Scientist: The target is a phytase-like domain-containing protein from Pseudomonas sp. SDI, possibly just one domain of it: MGYHEGPALGRGGMSVVSESDSYRYNVFRADDPTQLVGRMEGDGFVRSPENKILYRVNREGFSTKLGKMVGFTRDAGRDGATIVDEHGKALFSVIRV

The starting binder is a nanobody, numbered sequentially along its chain: QVQLQESGGGLVQPGGSLRLSCAASGSVSSLFFTGWYRQPPGKQREWVATIYRDGLLSYADSVKGRFAISRDNAKNTVYLQMNDLKPEDTAVYYCNARGRRNLSWGQGTQVTVSS

Modelled complex:
Amino acid sequence: MGYHEGPALGRGGMSVVSESDSYRYNVFRADDPTQLVGRMEGDGFVRSPENKILYRVNREGFSTKLGKMVGFTRDAGRDGATIVDEHGKALFSVIRV
Amino acid sequence: QVQLQESGGGLVQPGGSLRLSCAASGSVSSLFFTGWYRQPPGKQREWVATIYRDGLLSYADSVKGRFAISRDNAKNTVYLQMNDLKPEDTAVYYCNARGRRNLSWGQGTQVTVSS
Repeated sequence: MGYHEGPALGRGGMSVVSESDSYRYNVFRADDPTQLVGRMEGDGFVRSPENKILYRVNREGFSTKLGKMVGFTRDAGRDGATIVDEHGKALFSVIRV
Repeated sequence: QVQLQESGGGLVQPGGSLRLSCAASGSVSSLFFTGWYRQPPGKQREWVATIYRDGLLSYADSVKGRFAISRDNAKNTVYLQMNDLKPEDTAVYYCNARGRRNLSWGQGTQVTVSS
């Protein structure tokens, strides 16, 4: 399992996830699904509960602020996606509020 | 809101096998994920394995190669096949599932690995 180009999350444009900019998403750890990491409010970032930027959201997935990829989008739709590393290991679950 | 019921626990000797079942009251194919956790005696609940909506599987390092999670969408059931069981695997095993709104938990099933 690797990464692939797919619909972007929480961004404008024509992807299924970003077609409604009003949607919000919670981001949970894959290895502890009770742990909220942060939220996506449609501004192109994953933010902590304290409103700090954790990741940039782009077409391929999540990156650091400097653009280094952290994880890649998988199974993206209007209701969410899974974020995996380059080996296909799940890192986060993205779920619409 | 999906409701979950575990079954299949029991007493087994080291090196043995068990298969746990997690029956859901609704479709498991639309859940974001379904997974297994365990709570050893006197310890915090810990993650074991997850199956995602698209079939991706993920496992805790302590069980990789010994446990296998699977799903039968027609029966709305998720399974945990546990092989080469060790005393450290003794715990109450819980399944959970994430729908759009909530993370639901089952009531748990006891697995005891003892000679």

What is the site like?

Colleague: It combines strands and loops, with hydrophobic target residues such as P33, A90 and I95 alongside charged R74, D75 and D79. Nothing here has been made or assayed; structures and outcomes alike are predictions.

Scientist: In each step, mutations are added to the parent sequence, the best design so far. What does F33T+L103V do?

Colleague: It underperforms in silico. In CDR1, threonine keeps the phenylalanine's contact with target P33 but loses S93. In CDR3, valine only grazes target T34, which leucine rested against. Both side chains may be too short.

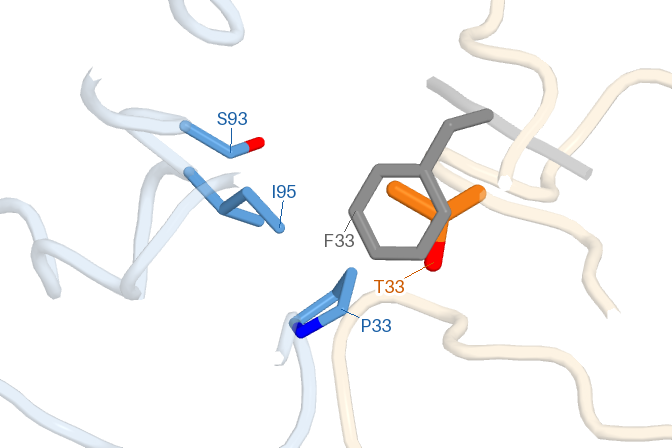
F33T near target P33, S93 and I95, with the old side chain gray, the new one orange and target residues blue. Here and below, any dashes link polar atoms that lie close in one sampled model; only those that persist from model to model count as bonds in the text.

Scientist: And S29A+T34S+G99Q+N102P, in CDR1 and CDR3?

Colleague: That is predicted to bind far worse, with no reliable placement on the target. None of the original residues held a steady contact, so the interface doesn't explain it; altered loop shape is one possibility.

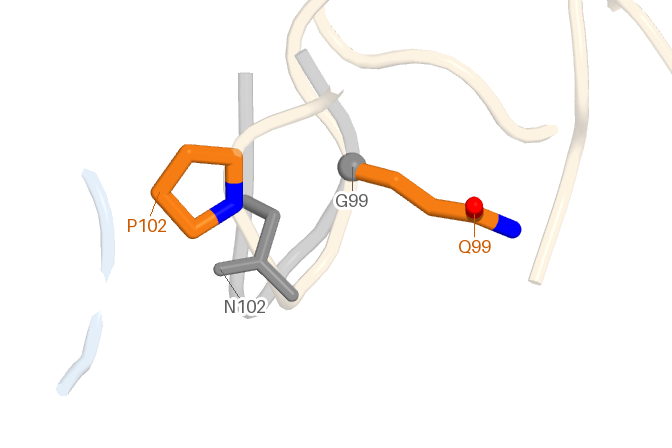
N102P and G99Q laid onto the parent's pose, with no target residue close enough to draw.

Scientist: What about L56A+G99N?

Colleague: The modelled interface improves, and this becomes the parent sequence. In CDR2, alanine keeps leucine's contact with target R74 but gives up A90, while binder N99 brushes target I95. The pose shifts: binder F32 gains target G80 and A81, and binder F33 trades target P33 and S93 for A30. That reseating may be the benefit, but neither mutation can be credited alone.

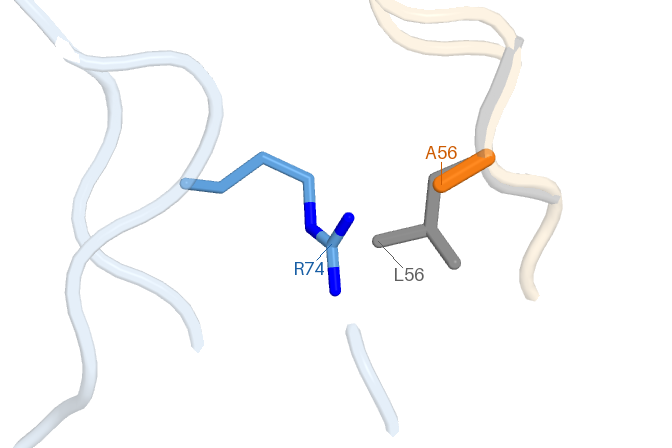
L56A beside target R74, with the old binder laid onto the new pose.

Scientist: How does F33L+D54E+N99R+R100T fare?

Colleague: It is computed to be very unfavorable, and the binding position becomes uncertain. It removes the F33 ring from target A30, T82 and A90, and the arginine that hydrogen-bonded to target R96's backbone. CDR2's position 54 also stays negative, having sat near target D75. Any of these could matter.

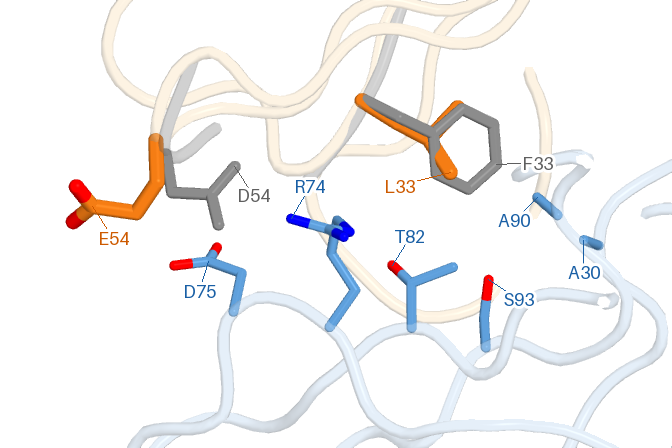
D54E and F33L laid onto the parent's pose, near target A30, R74, D75, T82 and A90.

Scientist: What comes of A56E+S58Q, both in CDR2?

Colleague: The pair is predicted to be harmful. Glutamate adds a salt bridge to target R74, but glutamine, though still touching target G88, loses serine's hydrogen bond to its backbone. An exposed salt bridge may not repay the cost of shedding water.

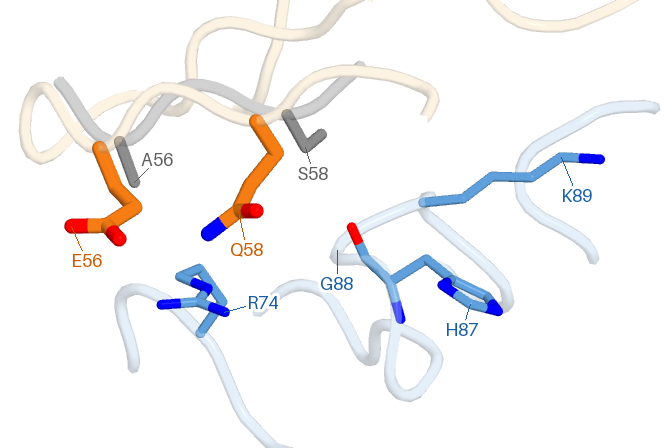
S58Q and A56E near target R74 and G88.

Scientist: And tryptophans in CDR1 and CDR2, F33W+Y52W?

Colleague: The modelled interface deteriorates sharply. Binder W33 keeps target A90 but loses A30 and T82. Binder W52 still meets target R74, T82 and V84, but lacks tyrosine's hydrogen bonds to the G88 and A90 backbone. Binder R53 also loses its salt bridge to target D79, though binder R100 gains one. Together, the larger rings may fit poorly.

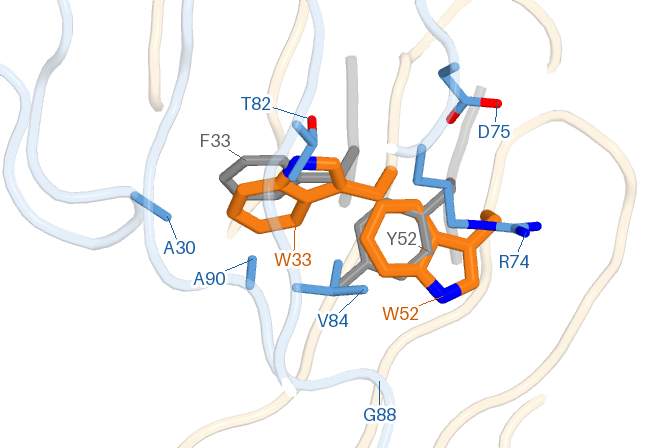
Y52W and F33W near target A30, R74, T82, V84 and A90.

Scientist: What does F32Y+R100Y do?

Colleague: It underperforms badly in silico, yielding no trustworthy pose. Binder F32 lay against target D79, G80, A81 and I95, where an added hydroxyl may be hard to accommodate. Replacing R100 may also disturb its hold on target I95 and R96.

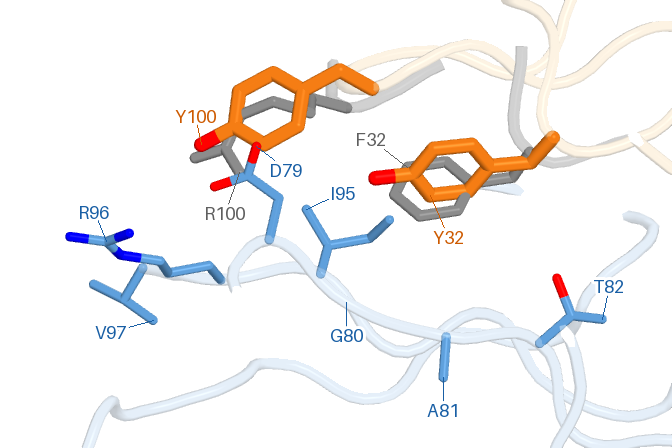
F32Y and R100Y near target D79, G80, I95 and R96.

Scientist: And F32H+N99P?

Colleague: This is predicted to bind much worse, and its placement is unreliable. Histidine is smaller and more polar than the phenylalanine that covered target G80 and I95. Binder N99 made only a glancing contact, but proline could distort CDR3.

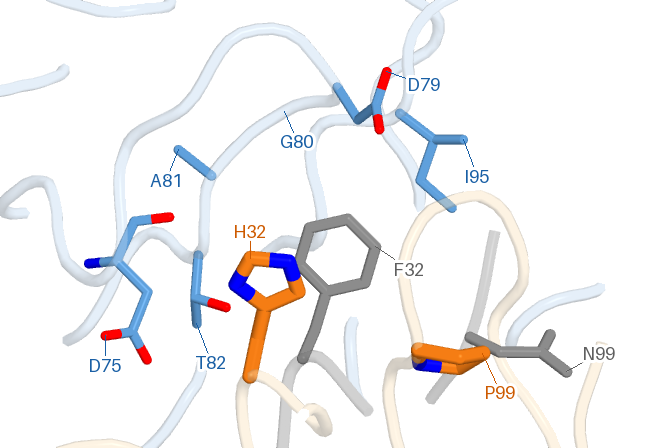
F32H and N99P near target D79, G80 and I95.

Scientist: How about T34S+Y52W?

Colleague: It is computed to be strongly unfavorable, without a dependable pose. Binder T34 had no steady contact, whereas Y52 both filled space and hydrogen-bonded to the target backbone. Each mutation has appeared in another large loss, so both are suspect.

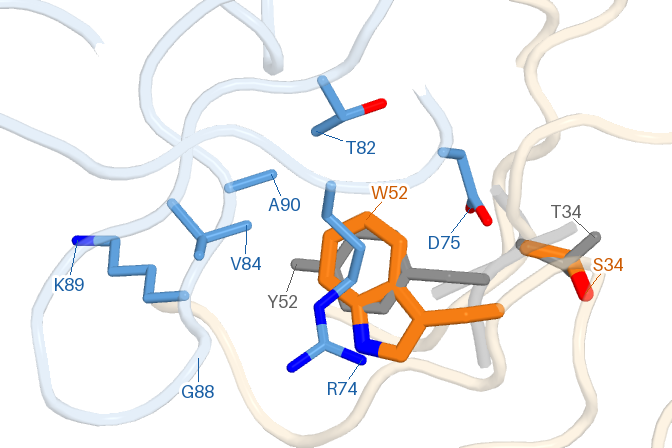
Y52W and T34S near target R74, T82, V84 and A90.

Scientist: What happens with S58Y+R100H?

Colleague: The modelled interface deteriorates greatly. Tyrosine exchanges serine's hydrogen bond to target G88 for one to R74 and adds contact with H87. Histidine meets target D79 instead of I95 and R96. Meanwhile binder F32 loses target D79, G80 and I95, which probably outweighs the gains.

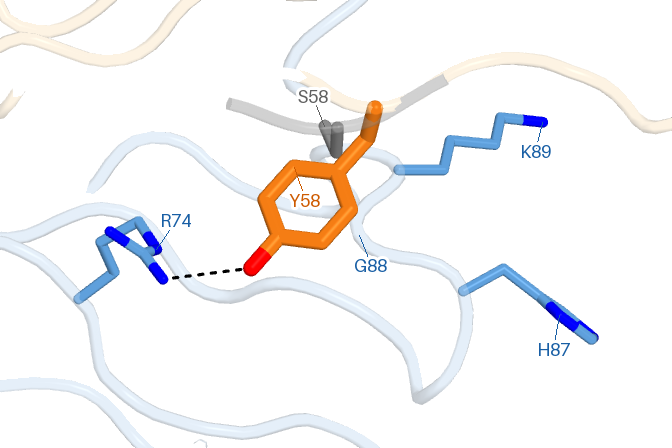
S58Y near target R74, H87 and G88.

Scientist: And two prolines, F33P+L103P?

Colleague: They are predicted to be harmful. Binder P33 keeps target T82 but loses A30 and A90, and position 103 slides from target D31, D32 and P33 to P33 and T34. Framework residues Y37 and R45 gain hydrogen bonds to the target backbone, apparently too little to offset binder R53's lost salt bridges to target D75 and D79.

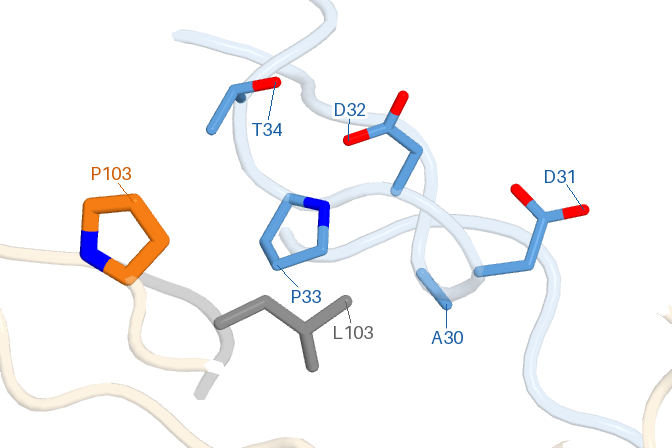
L103P beside the target loop from A30 to T34.

Scientist: What about S29A+Y52K+A56L+N99Q?

Colleague: That underperforms by a wide margin in silico, with no credible docking. Lysine replaces a ring that lay against target R74, T82, V84 and A90, and could be repelled by R74. The other mutations prevent firm blame.

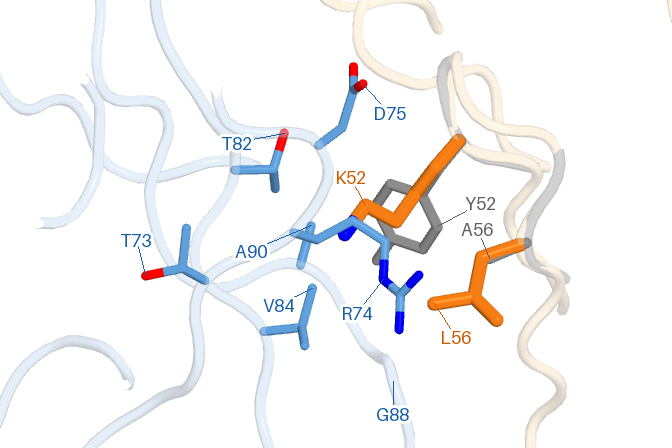
Y52K and A56L laid onto the parent's pose, near target R74, T82, V84 and A90.

Scientist: How does L31F+S58A do?

Colleague: It is predicted to bind better and becomes the parent sequence. Position 31, in CDR1, has no steady contact before or after. Alanine stays against target G88 without serine's hydrogen bond, so that bond seems dispensable, and the earlier glutamine may simply have been too large. The contacts don't explain the gain.

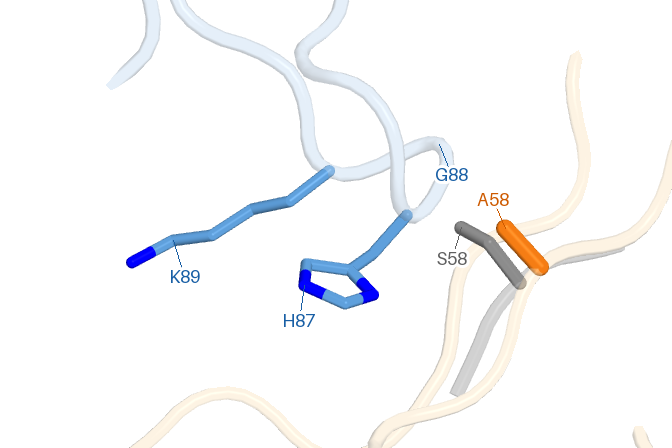
S58A near target H87, G88 and K89.

Scientist: And V28I+F33W+Y52F+A56L?

Colleague: The combination outperforms the parent sequence in silico and replaces it. The pose shifts, and binder W33 meets target P33 and T34 instead of A30, T82 and A90. Binder F52 gives up tyrosine's hydrogen bonds and rests on target A30 and A90. Restored L56 touches target R74 and A90, while binder I28 has no steady contact.

In the framework, W47 leaves target H87, G88 and K89, and Y37 gains a hydrogen bond to target D32. F33W and A56L both appeared in earlier losses, so their value probably depends on the accompanying residues.

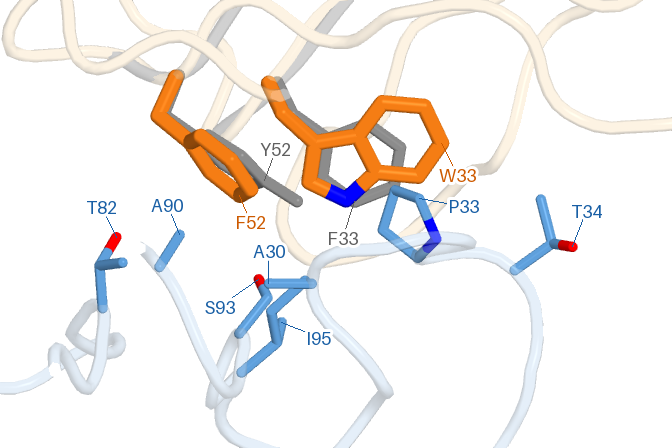
Y52F and F33W near target A30, P33, T34 and A90, with the old binder laid onto the new pose.

Scientist: What does F32L+R98T do?

Colleague: It is computed to be highly unfavorable. The pose moves, and leucine only skims target D75, where phenylalanine covered D79, G80 and I95. In CDR3, threonine loses arginine's contact with target I95. Uncovering that hydrophobic residue is a plausible cause.

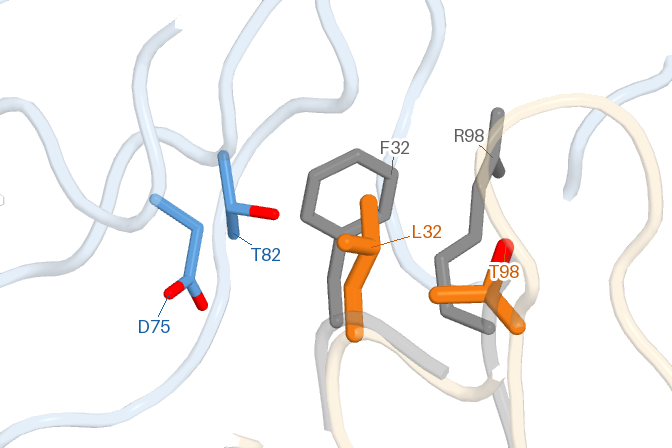
F32L and R98T near target D75 and T82, with the old binder laid onto the new pose.

Scientist: And F52D+L56I?

Colleague: Predicted binding is far worse, in a different pose. Neither new residue holds a steady contact, so their predecessors' hold on target A30, R74 and A90 is lost. Charged aspartate probably suits those alanines poorly, and isoleucine's branching may contribute.

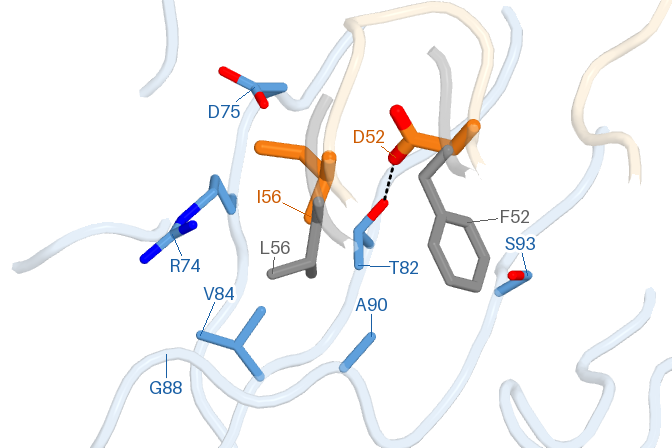
L56I and F52D near target R74, T82, V84 and A90.

Scientist: Which design is best overall?

Colleague: The one carrying V28I+L31F+F33W+Y52F+S58A+G99N, with L56 restored. It far outperforms the start in silico, and its predicted interface is confident: QVQLQESGGGLVQPGGSLRLSCAASGSISSFFWTGWYRQPPGKQREWVATIFRDGLLAYADSVKGRFAISRDNAKNTVYLQMNDLKPEDTAVYYCNARNRRNLSWGQGTQVTVSS

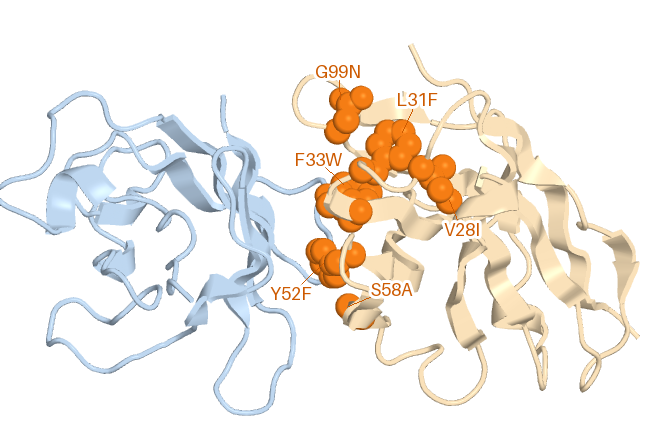
The final complex, target pale blue and binder pale orange, with side chains that differ from the start as orange spheres.

Scientist: So what does this target want from a binder?

Colleague: The predictions favor aromatic rings on its nonpolar surfaces: F32 against target G80 and I95, phenylalanine or tryptophan at 33, and tyrosine or phenylalanine at 52 by target A90. Framework Y37 and W47, with L103, hold the target loop from D31 to T34. Leucine or alanine suits 56, and a small side chain suits 58.

They also favor charge pairing, binder R53 with target D75 and binder D54 with target R74, and keeping binder R98 and R100 by target I95 and R96. They disfavor replacing F32 or R100, putting a charge or tryptophan at 52, enlarging 58, and adding prolines to these loops. Every mutation comes with others, so these preferences remain inferences.